# Minibinder substitutions against a Bacillales XRE-family regulator

Target, a Bacillales transcriptional regulator with an XRE-family helix-turn-helix domain: MSEFGSYIKQIRESKRMTLNQVALYSEISSAQLSRIENGKRGVPKADTIRKIANALRHDYKDLMRVAGYIDGVDVSKKESFDPLTEIQKLANNLGIEDLSFFDIEEWKNLSKEDFEDIKNHFEYIAYRAKQRKKGK

Starting binder, 65 residues: SDEEEVRRYQRRVDRLLREAEANGDFSDETMQRIYRALFFFLAAILRYKRRRRRRRRRRGGGSSQ

The site lay in the target's C-terminal region. It included a hydrophobic stretch from Ile87 to Leu94, a loop carrying Ile96, Asp98 and Phe101, a short segment around Glu106 and Trp107, and a helix from Ile118 to Lys133.

All structures were computed, and every outcome came from comparing predicted interfaces rather than from measurement. Each candidate was built on the baseline, the best design up to that point. The starting binder could not be placed on the target with confidence.

## The binder's two helices

E21R/L42A/K49E was a predicted setback. It reversed a charge on each binder helix and trimmed a leucine on the second. Neither candidate nor baseline had a reliable placement, so contacts could not explain the difference.

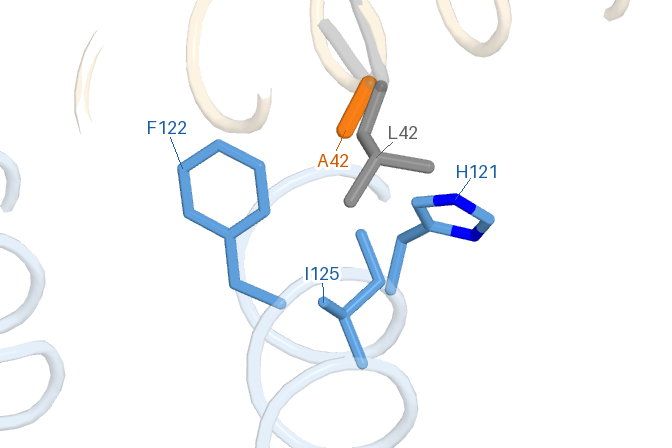
L42A near target His121, Phe122 and Ile125, with the old binder laid onto the new pose; old side chains are gray, new ones orange and target residues blue. Only one of the repeated predictions is pictured each time, with dashes for its possible hydrogen bonds; the discussion ignores those that don't recur across predictions.

Relative to the baseline, F40V/K49R/R56A/R57A gave a roughly equivalent binder in the model. It shrank an aromatic side chain and removed two positive charges from the second helix. The binding mode remained uncertain, and the candidate was set aside.

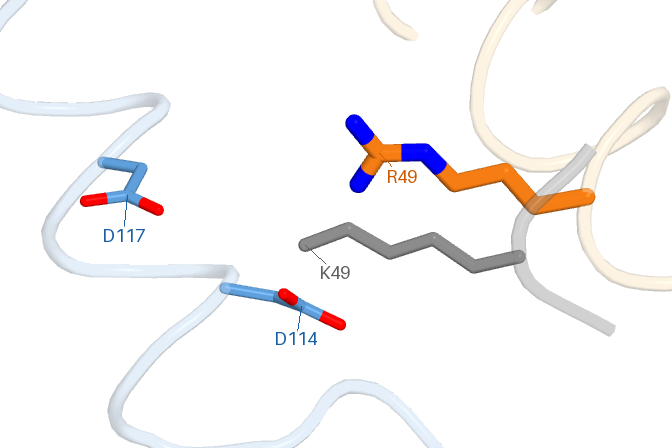
K49R with target Asp114 and Asp117.

The Q32E/I34Y/F39L variant was predicted to perform worse than the baseline. It added an acid, enlarged one hydrophobic side chain and shrank another, all on the second helix. Again there were no trustworthy contacts to interpret.

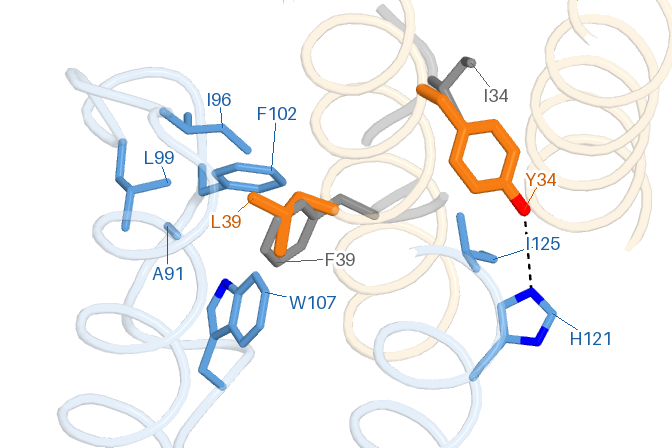
F39L and I34Y among target residues including Ile96, Trp107, His121 and Ile125.

Y9R/L17F/Q32K raised predicted binding and produced the first confident complex. On the binder's first helix, Phe17 lay against target Ile125, Arg128 and Ala129, while Arg9 made no lasting contact. Lys32, on the second helix, rested against target Gly95. The broad ring of Phe17 plausibly suited the hydrophobic helix surface, though no substitution was isolated. All three entered the baseline.

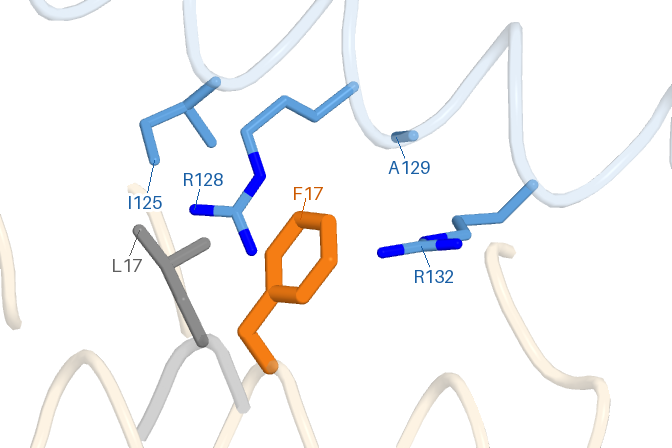
L17F with target Ile125, Arg128, Ala129 and Arg132.

## The target's Ile118–Lys133 helix and its surroundings

With F17L/F26I/F39Y/R47K, binding was expected to weaken greatly, and the placement became uncertain again. In the baseline, binder Phe17 and Phe26 had covered the target helix around Ala129, and Arg47 had formed a salt bridge with target Glu106. Binder Phe39 had sat in a hydrophobic pocket that included target Leu90, Ala91, Leu94, Ile96, Phe101 and Phe122. Smaller side chains on the helix or a hydroxyl in that pocket could each have been costly.

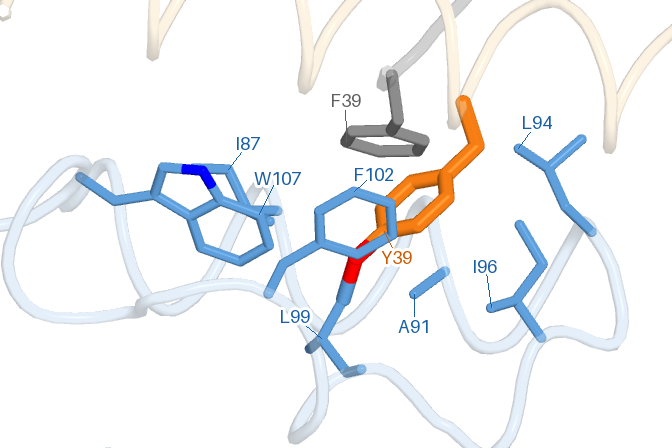
F39Y with target residues including Ala91, Leu94, Ile96 and Trp107.

F26E alone was a large predicted setback and left no dependable binding mode. Phe26, in the loop between the binder's helices, had lain against target Ala129 and Arg132. Glutamate might seem a good partner for arginine, but the result suggested that this spot needed a ring covering the alanine and the arginine's hydrocarbon stem more than it needed an opposite charge.

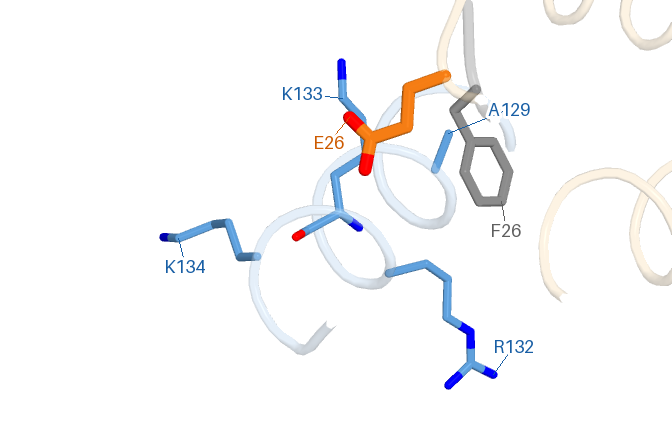
F26E, laid onto the earlier design's pose, with target Ala129, Arg132, Lys133 and Lys134.

Relative to the baseline, L42H made a better predicted binder. Binder Leu42 had touched target Ile118, His121 and Phe122. Histidine gave up Phe122 but kept the other two and hydrogen-bonded to His121, probably a good match for this partly polar surface. Elsewhere, binder Phe41 reached target His121 and the Phe26 backbone hydrogen-bonded to target Lys133, although Phe39 lost target Leu90 and Leu94. L42H was carried forward.

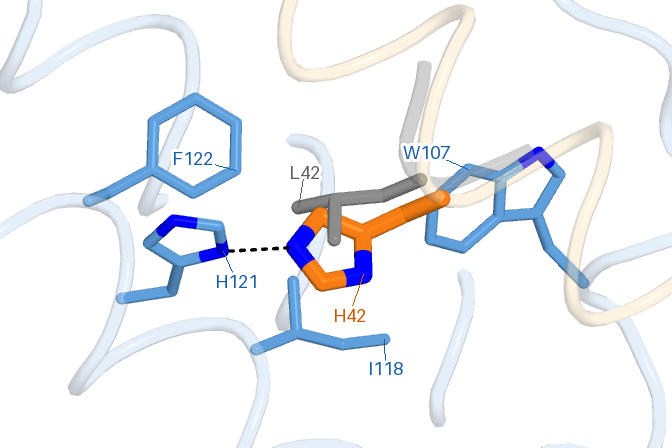
L42H with target Trp107, Ile118, His121 and Phe122.

The F41Y variant performed on par with the baseline in the prediction. Either ring at binder position 41 leaned on target His121, and the added hydroxyl found no partner on the target. The baseline kept phenylalanine.

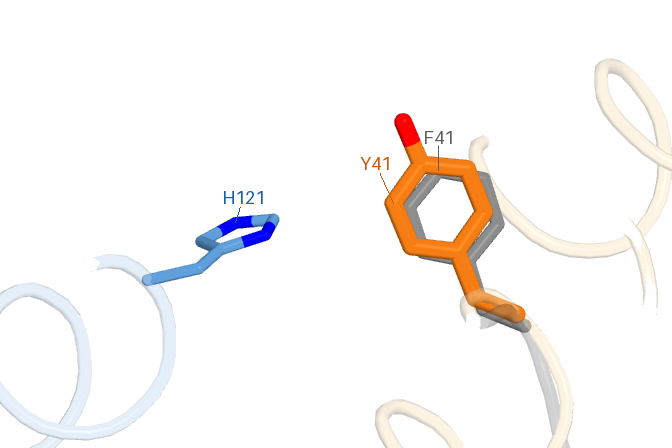
F41Y beside target His121.

K32Q/F40A/H42Y/S63A kept predicted binding about steady. Binder Tyr42 preserved the hydrogen bond to target His121 and also reached Phe122, while Gln32 hydrogen-bonded to the backbone of target Gly95, which lysine had only grazed. Ala40 lost the contact that phenylalanine had made with target Phe101, and position 63 stayed clear of the interface. Gains and losses may have cancelled, and the baseline stood.

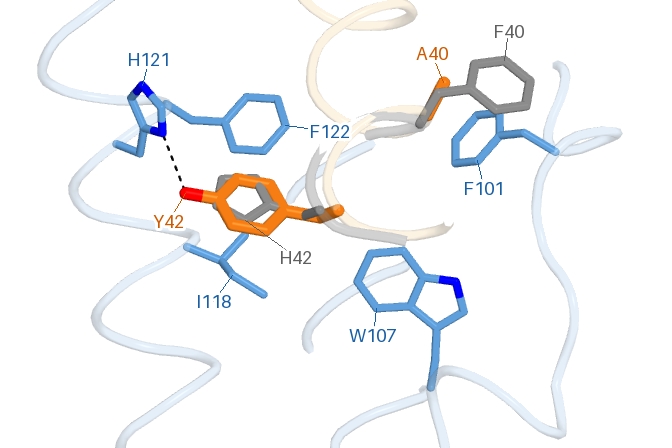
H42Y and F40A with target Phe101, Trp107, Ile118, His121 and Phe122.

With Q10A/F41Y/K49R/G61L, binding was expected to strengthen. The substituted residues' own contacts did not explain this: binder Tyr41 still lay on target His121, F41Y alone had been neutral, and the other three made no steady contact. The effect may have been indirect, since binder Arg36 traded target Phe101 for a salt bridge with Asp98, Lys32 reached target Ile96, and Phe39 regained target Leu90 while losing Trp107. This candidate became the baseline.

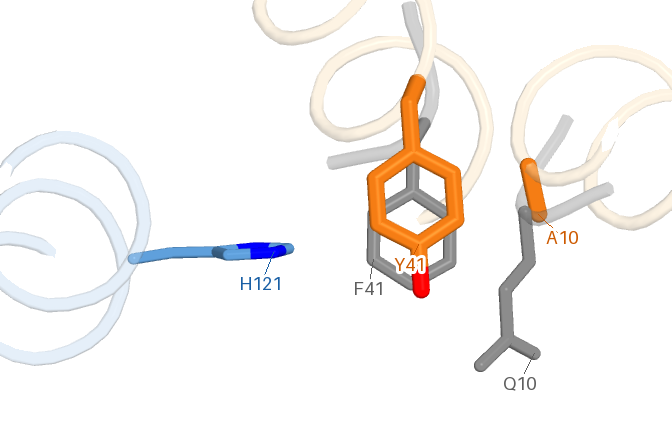
F41Y and Q10A, with target His121.

## The target's Gly95–Trp107 stretch and adjoining pocket

R36Q/H42T/L46R/R47K amounted to a major predicted setback. Binder Gln36 and Lys47 lacked the salt bridges to target Asp98 and Glu106, and the shorter Thr42 lost the hydrogen bond to target His121. Binder Arg46 gained a salt bridge with target Asp114 and a hydrogen bond to the Glu106 backbone, but it put a charge where leucine had met target Trp107 and Leu110. The new polar contacts apparently did not repay the losses.

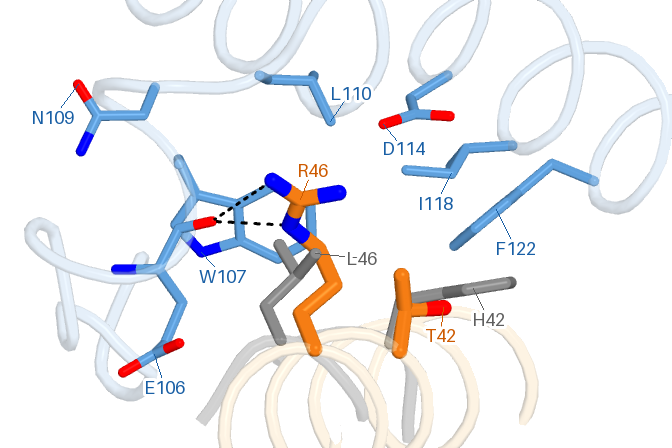
L46R and H42T with target residues including Glu106, Trp107, Leu110, Asp114 and Ile118.

Relative to the baseline, R36I gave a far poorer predicted binder. Isoleucine touched target Phe101 but could not replace the salt bridge to Asp98. Its neighbours shifted too: binder Phe39 left target Phe101 for Phe102 and Trp107, Lys32 lost target Ile96, and Phe40 lost target Ser100. The cost may have come from this wider rearrangement as well as from the missing charge.

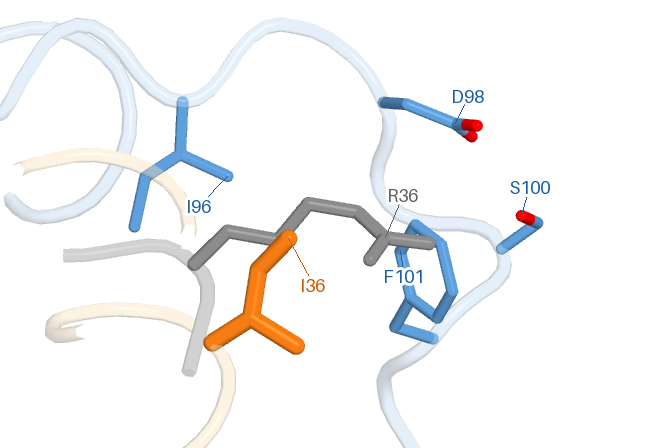
R36I with target Ile96, Asp98, Ser100 and Phe101.

The E21N/K32F/F40Y/A43K variant performed much worse than the baseline in the model and could not be placed reliably. It removed the salt bridge between binder Glu21 and target Arg132 and altered two residues facing the target loop. It also put a long, charged lysine where binder Ala43 had fitted against target Trp107. Crowding there was a plausible cause, though it was not tested separately.

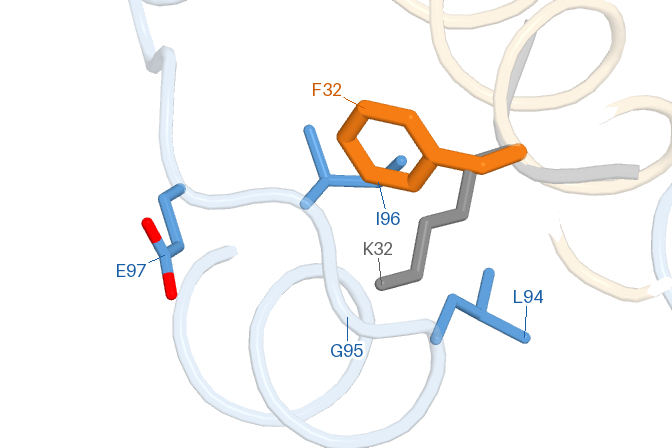
K32F, laid onto the earlier design's pose, with target Leu94, Gly95, Ile96 and Glu97.

K32L lowered predicted binding. Leucine touched target Gly95 and Ile96 just as lysine had, while binder Phe40 lost target Ser100 and Phe39 gained target Ile87 and Trp107. These contacts did not clearly explain the drop. A polar side chain may simply have been better suited to the loop's exposed backbone.

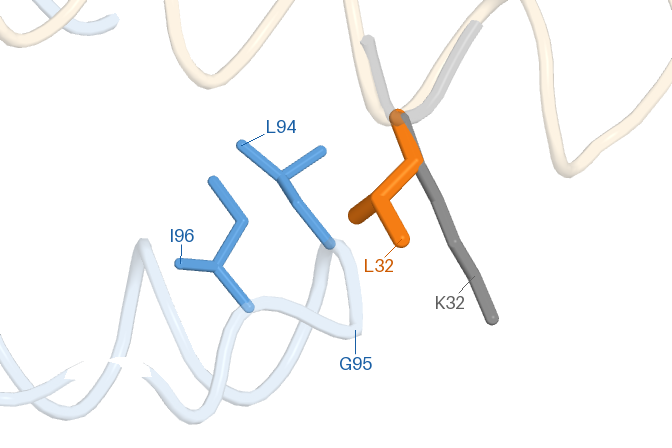
K32L with target Leu94, Gly95 and Ile96.

With Y35W/L38Y/L46Y/R50D, binding was expected to weaken sharply, and no confident complex remained. Binder Tyr35 had fitted against target Leu94, Ile96 and Phe122, Leu38 against target His121, Phe122 and Ile125, and Leu46 against target Glu106, Trp107 and Leu110. Enlarging all three may have overfilled the interface. Binder Asp50 also brought a negative charge to where arginine had touched target Glu105.

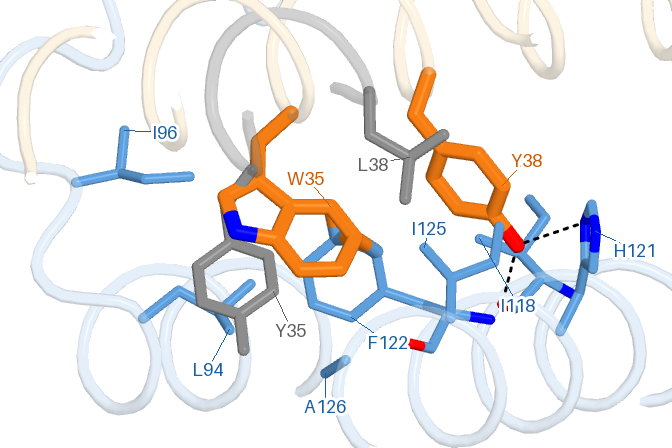
Y35W and L38Y with target residues including Leu94, Ile96, His121, Phe122 and Ile125.

K32N was a roughly neutral change in the prediction and was not kept. Asparagine only brushed target Gly95, Ile96 and Glu97. Binder Phe39 shifted within its pocket, and Arg36 exchanged its salt bridge with target Asp98 for contact with Phe101. Set beside K32L, this suggested that polarity mattered more than charge at position 32, and that the Asp98 bridge was not indispensable.

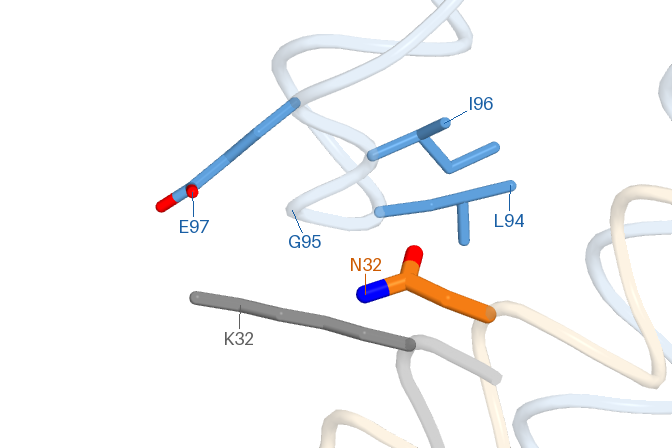
K32N with target Leu94, Gly95, Ile96 and Glu97.

Relative to the baseline, E29A/R36I/F40K made an approximately equivalent predicted binder, although R36I alone had been very costly. Binder Ile36 now touched both target Ile96 and Phe101, Lys40 kept the Phe101 contact, and position 29 stayed off the target. Removing an acid and adding a lysine may have made up for the lost arginine near the acidic loop, but no new salt bridge appeared. The baseline was retained.

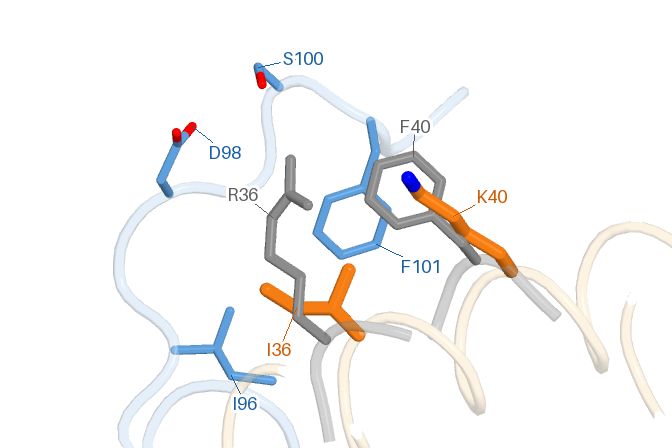
R36I and F40K with target Ile96, Asp98, Ser100 and Phe101.

The F26G/R36Y/F39Y/R50Q variant was predicted to perform far worse than the baseline. Binder Gly26 and Gln50 lost their steady target contacts, and Tyr36 traded the Asp98 salt bridge for contact with target Phe101. Binder Tyr39 left most of the hydrophobic pocket and hydrogen-bonded to target Trp107 and the Asp103 backbone, as if its hydroxyl had drawn it toward polar partners. New salt bridges from binder Glu21 and Arg49 to target Arg128 and Asp114 did not rescue the candidate.

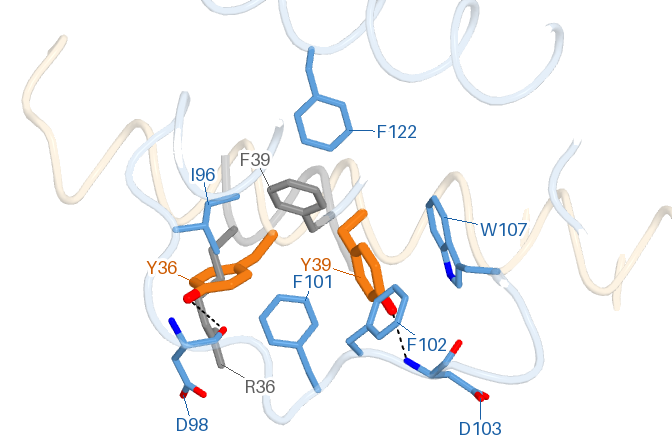
F39Y and R36Y with target residues including Asp98, Phe101, Asp103, Trp107 and Phe122.

## The whole interface

The best design carried Y9R/Q10A/L17F/Q32K/F41Y/L42H/K49R/G61L. It had a confidently modelled interface and was predicted to bind far better than the starting design.

Final binder: SDEEEVRRRARRVDRLFREAEANGDFSDETMKRIYRALFFYHAAILRYRRRRRRRRRRRGLGSSQ

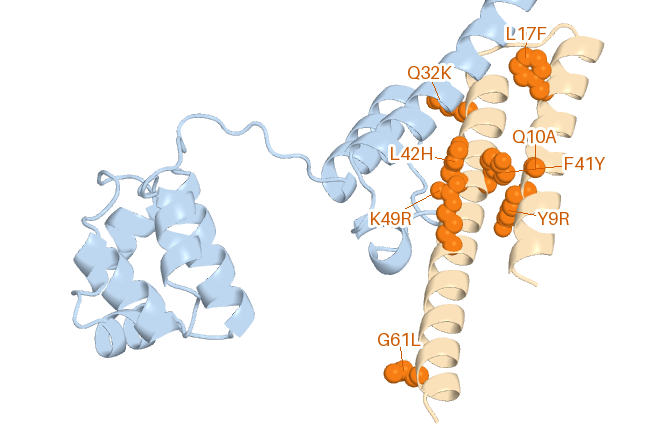
The final complex, with the target pale blue, the binder pale orange and side chains that differ from the start as orange spheres.

The predictions favored a hydrophobic core on the binder's second helix. Phe39 filled the pocket between the target's Leu90–Phe101 stretch and Phe122, flanked by binder Tyr35 and Leu38, while Ala43 and Leu46 met target Trp107. Candidates with tyrosine at 39, bulkier rings at 35, 38 and 46, or charges at 43 and 46 fared poorly, though always alongside other substitutions.

Along the target's Ile118–Lys133 helix, the models favored phenylalanine at binder positions 17 and 26, with the clearer evidence at 26, where an acid was a poor replacement. Position 42 suited a ring able to hydrogen-bond to target His121: histidine improved on leucine, and tyrosine appeared to be tolerated. Either phenylalanine or tyrosine served at 41.

At the edges, the predictions favored a polar residue over leucine at binder position 32, and arginine at 36 near target Asp98, where isoleucine was tolerated only with accompanying changes. Binder Glu21 and Arg47 paired with target Arg132 and Glu106, though neither was tested alone. Trading established contacts for new salt bridges was best avoided, as candidates that did so on a large scale were predicted to bind much less well.